Designing a minibinder against the acetolactate synthase small subunit

A lone arginine supplies the only positively charged side chain in the binding site considered here, a patch of helix, strand and loop on the small subunit of a bacterial acetolactate synthase.

The target sequence: MNHVITALVENQPGVLARVVGLISGRGFNIDSLNVAPQPDATASLMTIQVLGDDRVLEQVTKQLNKLVDVVKVSDLTTKSFIEREVVMLKVAVPTAKRGELRDLVAITGAEIVAVQAKSVVVSMVGDRKKLAEFVELLKQFTILEMSRSGVIAVSSDEADRETTKRKTSPSKRGGMTK

The starting minibinder, 78 residues long: SEEEELERALNEALEDLIAYMRYSPGGNVSLRIDEDDSFSMRFSEDLLKSPEFRAALERFLDAWQEYKAWRRRRRERS

Predicted starting complex, target first:
């Protein structure tokens, strides 16, 4: 089963390796990993796309939540969520065929980001299905390079009854509104 | 300097990682080290089953976090 997990972690040496090590050590294939800082510069969000057994992943998620410097782990796949990935392609395009490429870029909603003498760089943001279709269309031009960002995602569920305590610095104001 | 050592360690770890990914279909590394302090990666299906690749990935993650820690300390001093 394909899962998208987010892990909010403090920026301390070793925490990223511990998270990845725990997931991969339990037999999951990690398809992509994104790490980005949060507005609080002491924390980062890991977005991890994994393939594996649902029950084992539930156990892994609970173990990750107990790690030092891991604030919160969520499996977004059990919720409504929105995913995006960026692909960039460098394609061989003779000058005479640039019109065809431009038309494909316009139809698909992609973007031309650089034009060189014999090649063009294009990019697209979308979900996995849309990106796969785009790459397939561009195979008619020789693809010289392809770079994919990996998946980022957010939950689109309502706030729910999750009562998990946060591991960031405590805030006393929350104690009276439980 | 500490900066040069950390950059060397990060670059060496990244080069090792790329070497493993170069021979795997669909593998990509995208790295952003500057002010945003972010990175992302995609892996082929069986890449993380390799103990050698896992070790390389863990070295990169550690080097990345040491580099981030150094940059944080520098910003706090300025």

All structures and outcomes below were computed rather than measured, with each effect judged at the predicted interface. Each candidate was made from the best design up to that point, called the parent sequence, and compared with it. The starting design had no reliable placement on the target.

1. In comparison to the parent sequence, the binder carrying F43I showed a predicted loss of affinity. The swap replaced an aromatic ring on the binder's second strand with a smaller, branched side chain. Neither version could be placed with confidence, so no particular contact explained the loss. The parent sequence was kept.

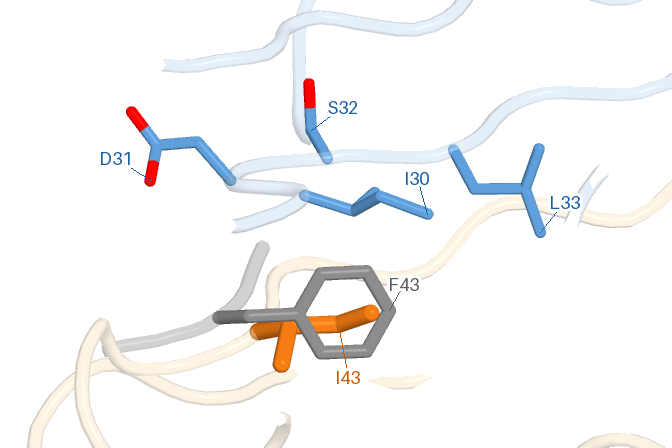
F43I beside target I30, D31, S32 and L33, with the old side chain gray, the new one orange and target residues blue. Throughout, dashed lines are the polar contacts of just the one model drawn; the discussion ignores those that don't recur across predictions.

2. As far as predicted binding went, the combination of F39Y, S40A and L48I was detrimental. It added a hydroxyl at one position of the second strand, removed one at the next, and moved the branch point of a loop side chain. The binding mode remained uncertain and the effects could not be separated. All three swaps were dropped.

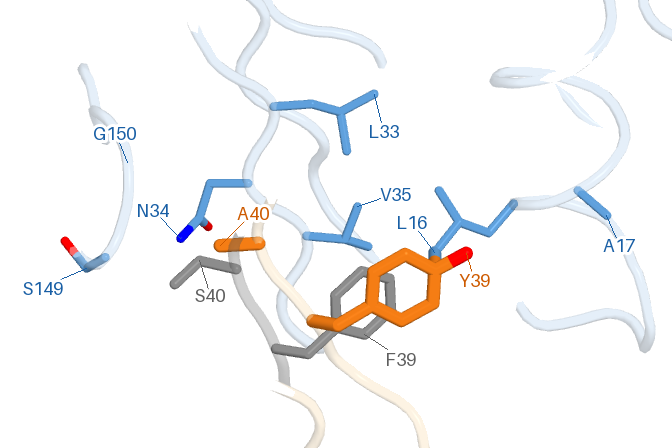
F39Y and S40A, with target L16, A17, L33, N34 and V35 among the residues drawn.

3. Together, D37E, L57F and Q65F destabilized the modelled complex. The first lengthened an acidic side chain on the second strand, and the others put aromatic rings on the second helix. With no trustworthy pose before or after, the cause was unclear, and the parent sequence stood.

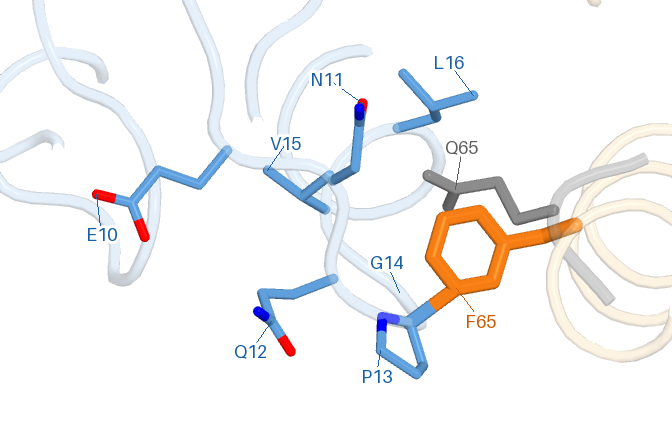
Q65F beside target residues E10 through L16.

4. The Q65H variant was predicted to bind less strongly than the parent sequence. Histidine is polar like glutamine, but its rigid ring offers hydrogen bonds in fewer directions. That difference may have mattered, although neither model was secure enough to show it. Glutamine stayed on the second helix.

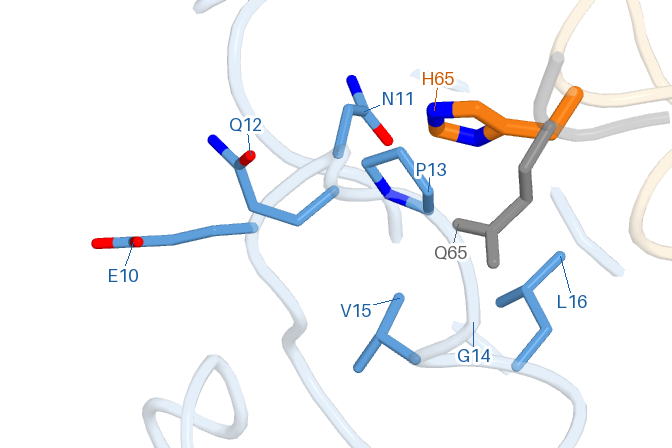
Q65H and the target stretch from E10 to L16.

5. When F43H was made, predicted binding went down. This swap kept a ring on the second strand but made it smaller and polar. Again there were no dependable contacts to compare. Since both isoleucine and histidine had fallen short, a large nonpolar ring appeared preferable here, and F43 was retained.

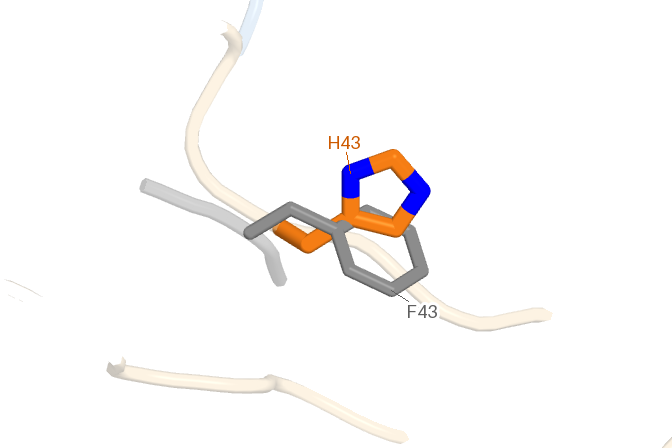
F43H, with the old binder laid onto the new pose and no target residue near enough to draw.

6. Relative to the parent sequence, the binder carrying F39L and L48M showed a predicted gain in affinity. A well-defined complex now emerged. Binder L39 packed against target V35, paired with it backbone to backbone, and made a backbone hydrogen bond to target N34. In the loop beyond the second strand, M48 rested on target I30.

A smaller leucine may have let the strands draw together, while flexible methionine could adapt to the isoleucine surface. Neither swap was tested alone, so the credit was shared. This candidate became the parent sequence.

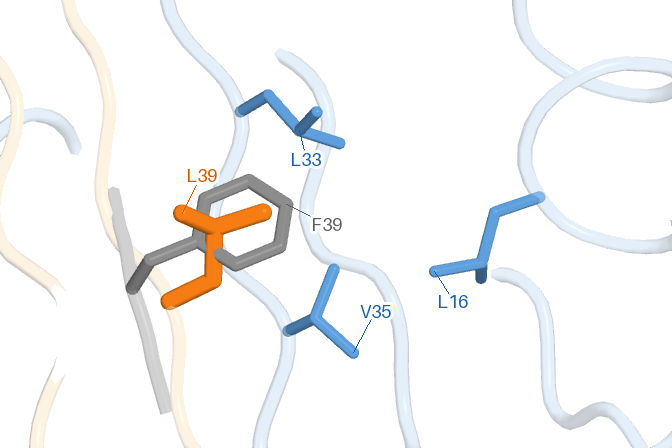
F39L beside target L16, L33 and V35.

7. For predicted binding, the set S30A, E45R and L61Q was severely detrimental. The complex lost its defined pose. In the parent sequence, S30 on the first strand had hydrogen-bonded to the backbone of target R148, loop residue E45 had lain against target N29, and L61 on the second helix had packed on target L16, V20 and L33.

The swaps removed a hydroxyl, reversed a charge and brought a polar amide to a hydrophobic patch. Any of these could have been costly, and none was kept.

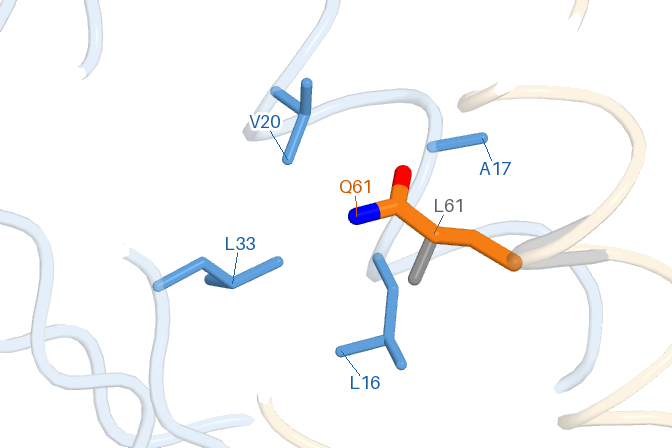
L61Q near target L16, A17, V20 and L33, with the variant laid onto the earlier design's pose.

8. R72M left the stability of the modelled complex essentially unchanged. The arginine, on the binder's second helix, had only grazed target N11 and A41, and methionine merely brushed A41. Such a peripheral position seemed to depend little on its charge. The parent sequence kept R72.

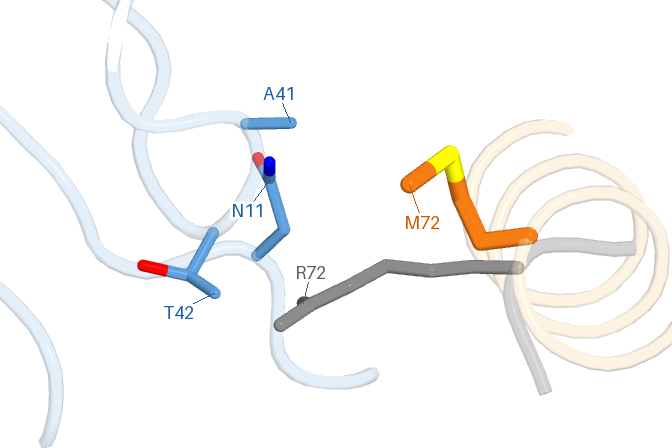
R72M near target N11, A41 and T42.

9. The variant with Y20F, V29S and A69L was predicted to bind far more strongly than the parent sequence. Binder positions 20, in the first helix, and 29, in a loop, made no lasting target contact before or after. On the second helix, however, leucine reached the target loop at N11, Q12 and P13, which alanine had not. Elsewhere, binder S40 traded a hydrogen bond to the backbone of target S149 for one to N34, and binder Q65 lost its bonds to the backbones of target G14 and V15.

The new packing was the most visible explanation, since a proline ring and the aliphatic parts of polar side chains make a suitable surface for leucine. The other swaps might still have helped through the binder's own fold. All three entered the parent sequence.

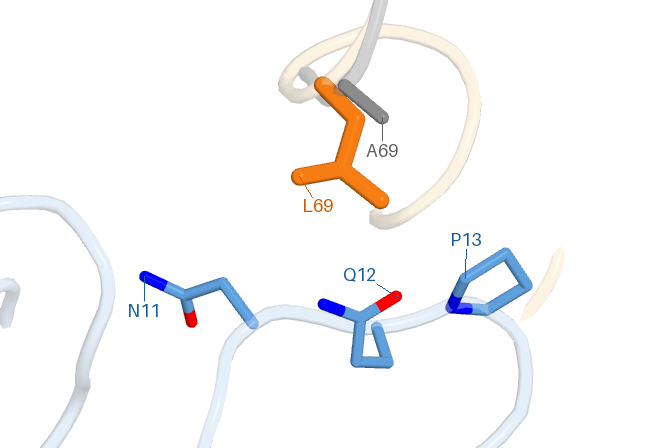
A69L beside target N11, Q12 and P13.

10. When M48N was introduced, predicted binding fell steeply. Binder M48 had packed on target I30, whereas asparagine lay against N29 and hydrogen-bonded to the I30 backbone. Binder F43 also lost its packing on target S32 and L33. The new hydrogen bond apparently could not repay the loss of hydrophobic contact at this position and along the adjoining strand. Methionine was retained.

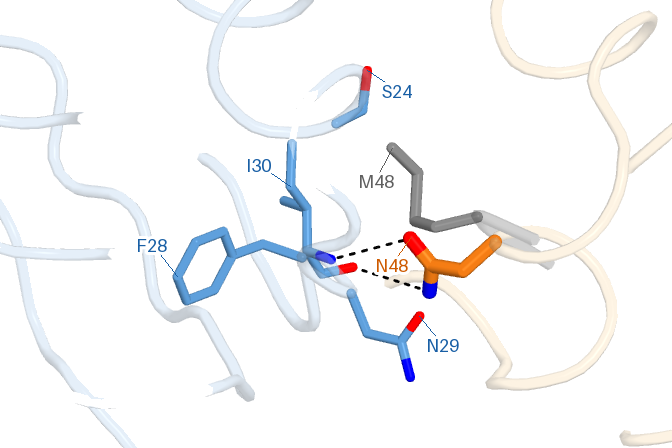
M48N among target S24, F28, N29 and I30.

11. Against the parent sequence, the binder carrying S38Y and M48V showed a large predicted loss of affinity. It could no longer be positioned reliably. S38, on the second strand, had sat against target A36, where tyrosine may have been too bulky. Valine kept position 48 hydrophobic but may have been too short to reach target I30. The two possibilities could not be distinguished, and both swaps were discarded.

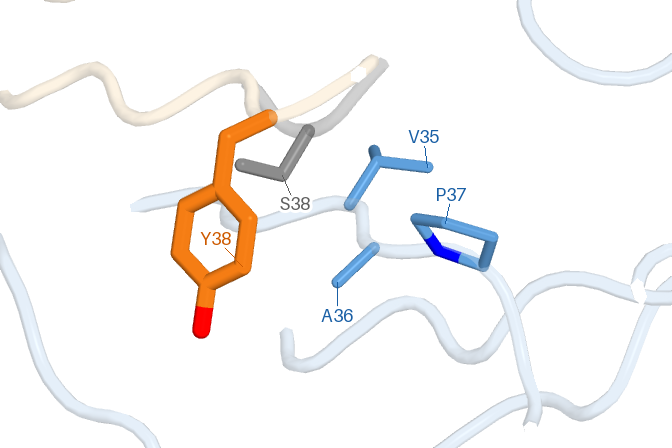
S38Y beside target V35, A36 and P37.

12. As far as modelled binding was concerned, E58L was beneficial. The glutamate on the binder's second helix had packed only on target A17, while leucine covered A17, V20 and G21. These residues form a nonpolar face of the target helix, with nothing to balance a negative charge, and the glycine leaves room for a close approach. Better hydrophobic coverage was the likely reason for the gain. L58 joined the parent sequence.

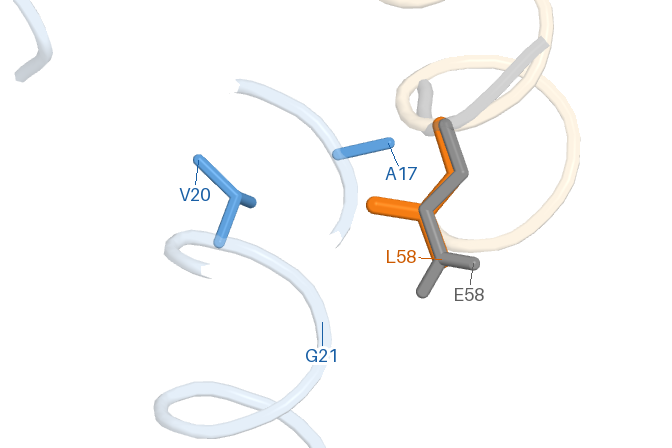
E58L beside target A17, V20 and G21.

13. In combination, Q65G, E66D and R72K destabilized the predicted complex. All lay on the second helix. Q65 had hydrogen-bonded to the backbone of target Q12 and packed on L16, and glycine did neither. The shorter D66 scarcely reached target P13, on which E66 had rested. K72 did settle against target A41, and binder K68 gained a hydrogen bond to target S44.

These additions presumably failed to offset the lost contacts, and glycine may also have weakened the helix. The parent sequence was unchanged.

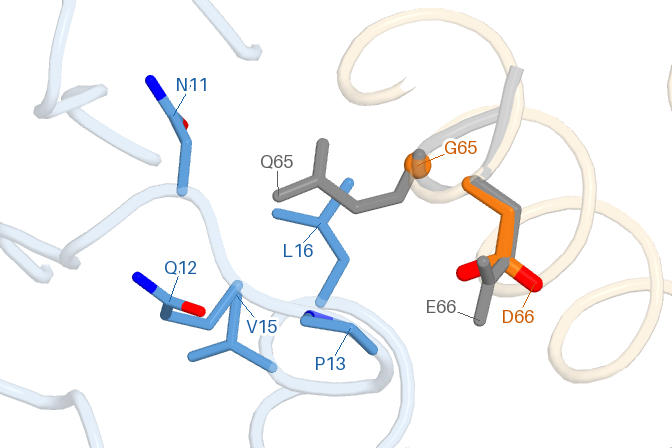
Q65G and E66D near target N11, Q12, P13, V15 and L16.

14. The variant with D36I, F43V and L61S was predicted to bind much less strongly than the parent sequence. No convincing pose survived. Binder D36, in a loop, had made only glancing contact with target P37. F43, in contrast, had lain along target I30, D31, S32 and L33 and paired with the D31 backbone, while L61 had covered target L16, V20 and L33.

Shrinking two well-packed hydrophobic side chains was a plausible cause, though no swap was isolated. The candidate was set aside.

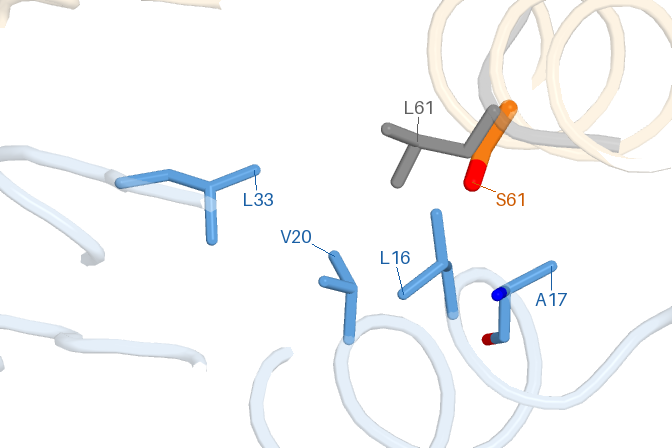
L61S near target L16, A17, V20 and L33, with the variant superposed on the earlier design's pose.

15. With L69R in the binder, predicted binding went down. Arginine formed a hydrogen bond to the backbone of target N11 but gave up the leucine's packing on N11, Q12 and P13. This single swap suggested that nonpolar contact with the loop was worth more than an exposed hydrogen bond, and it supported a role for L69 in candidate 9. Leucine stayed.

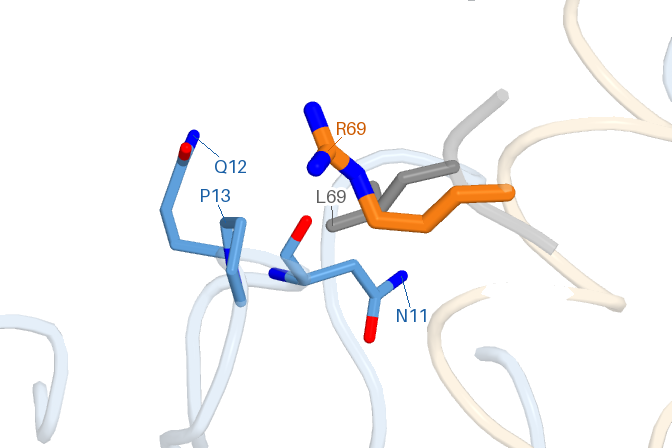
L69R beside target N11, Q12 and P13.

16. Compared with the parent sequence, the binder carrying K49Q showed no appreciable change in predicted affinity. Neither lysine nor glutamine at this binder loop position made a persistent contact with the target, although its neighbor M48 did. Removing the charge therefore had little to disturb. The swap was not carried forward.

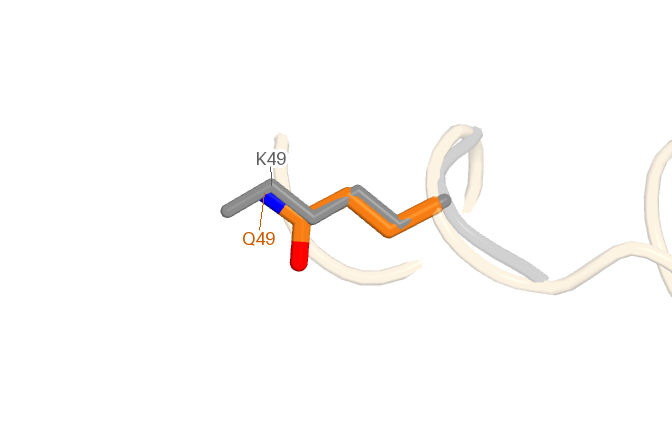
K49Q, with no target residue close enough to be drawn.

17. For predicted binding, R42K was roughly neutral. On the binder's second strand, R42 had formed a salt bridge with target E85, hydrogen-bonded to target Q49 and packed on R148 and S149. Lysine gave these up and formed a salt bridge with target D31. Both side chains lay close to the like charge of target R148. Either seemed able to find an acidic partner, which may explain the even result. Arginine was kept.

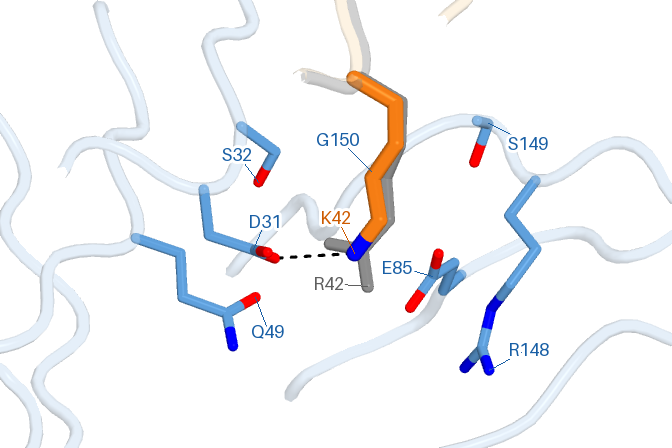
R42K among target D31, Q49, E85 and R148 and their neighbors.

18. Taken together, D37F, E45Q and L61F strongly destabilized the modelled complex. Binder position 37 only skimmed target V35 and P37 with either side chain. Q45 lost the backbone hydrogen bond that E45 had made to target N29. F61 kept the leucine's contacts with target L16, V20 and L33 and added A17. Binder R54 and L57 newly packed on target S24 and V20, respectively, but binder F43 lost its packing on S32 and L33.

The larger ring may have shifted the helix at the strand's expense, although the three swaps could not be separated. None was adopted.

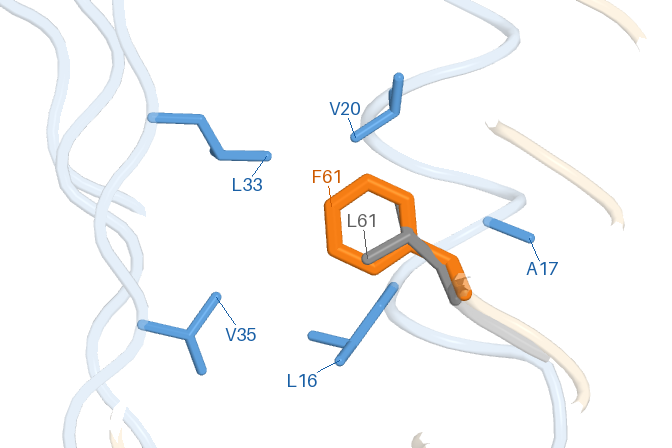
L61F among target L16, A17, V20, L33 and V35.

The best design overall was candidate 12, which carried Y20F, V29S, F39L, L48M, E58L and A69L. It had a confidently modelled interface and was predicted to bind far better than the starting design.

The final sequence: SEEEELERALNEALEDLIAFMRYSPGGNSSLRIDEDDSLSMRFSEDLMKSPEFRAALLRFLDAWQEYKLWRRRRRERS

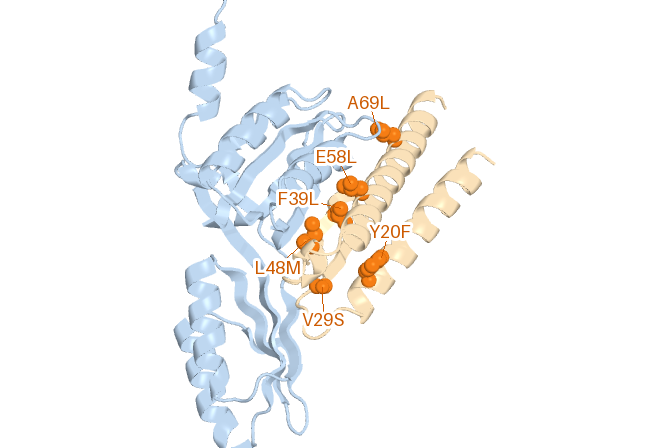
The whole final complex, with the target pale blue, the binder pale orange and side chains that differ from the start shown as orange spheres.

The predictions favored a binder that paired a strand with the target's strand and laid a helix over the adjoining hydrophobic surface. Binder L39, M41 and F43 made backbone hydrogen bonds with target V35, L33 and D31, respectively, and added nonpolar packing, with phenylalanine preferred at 43 and a long hydrophobic side chain at 48 to cover target I30. On the helix, the models favored leucine at 58 against target A17, V20 and G21, at 61 against L16, V20 and L33, and at 69 against the N11 to P13 loop. Binder W64 completed this surface by packing on target L16 and V35.

Polar contacts in the favored design came from binder S30, S40, E45 and Q65, while position 42 accepted arginine or lysine near target E85 and D31. Positions 49 and 72 tolerated the single swaps tried. The predictions argued most clearly against exchanging hydrophobic packing at 48 or 69 for a hydrogen bond. More tentatively, because these swaps came in groups, they discouraged polar or bulkier side chains at 61, a large ring at 38, and shortening the side chains at 65 and 66.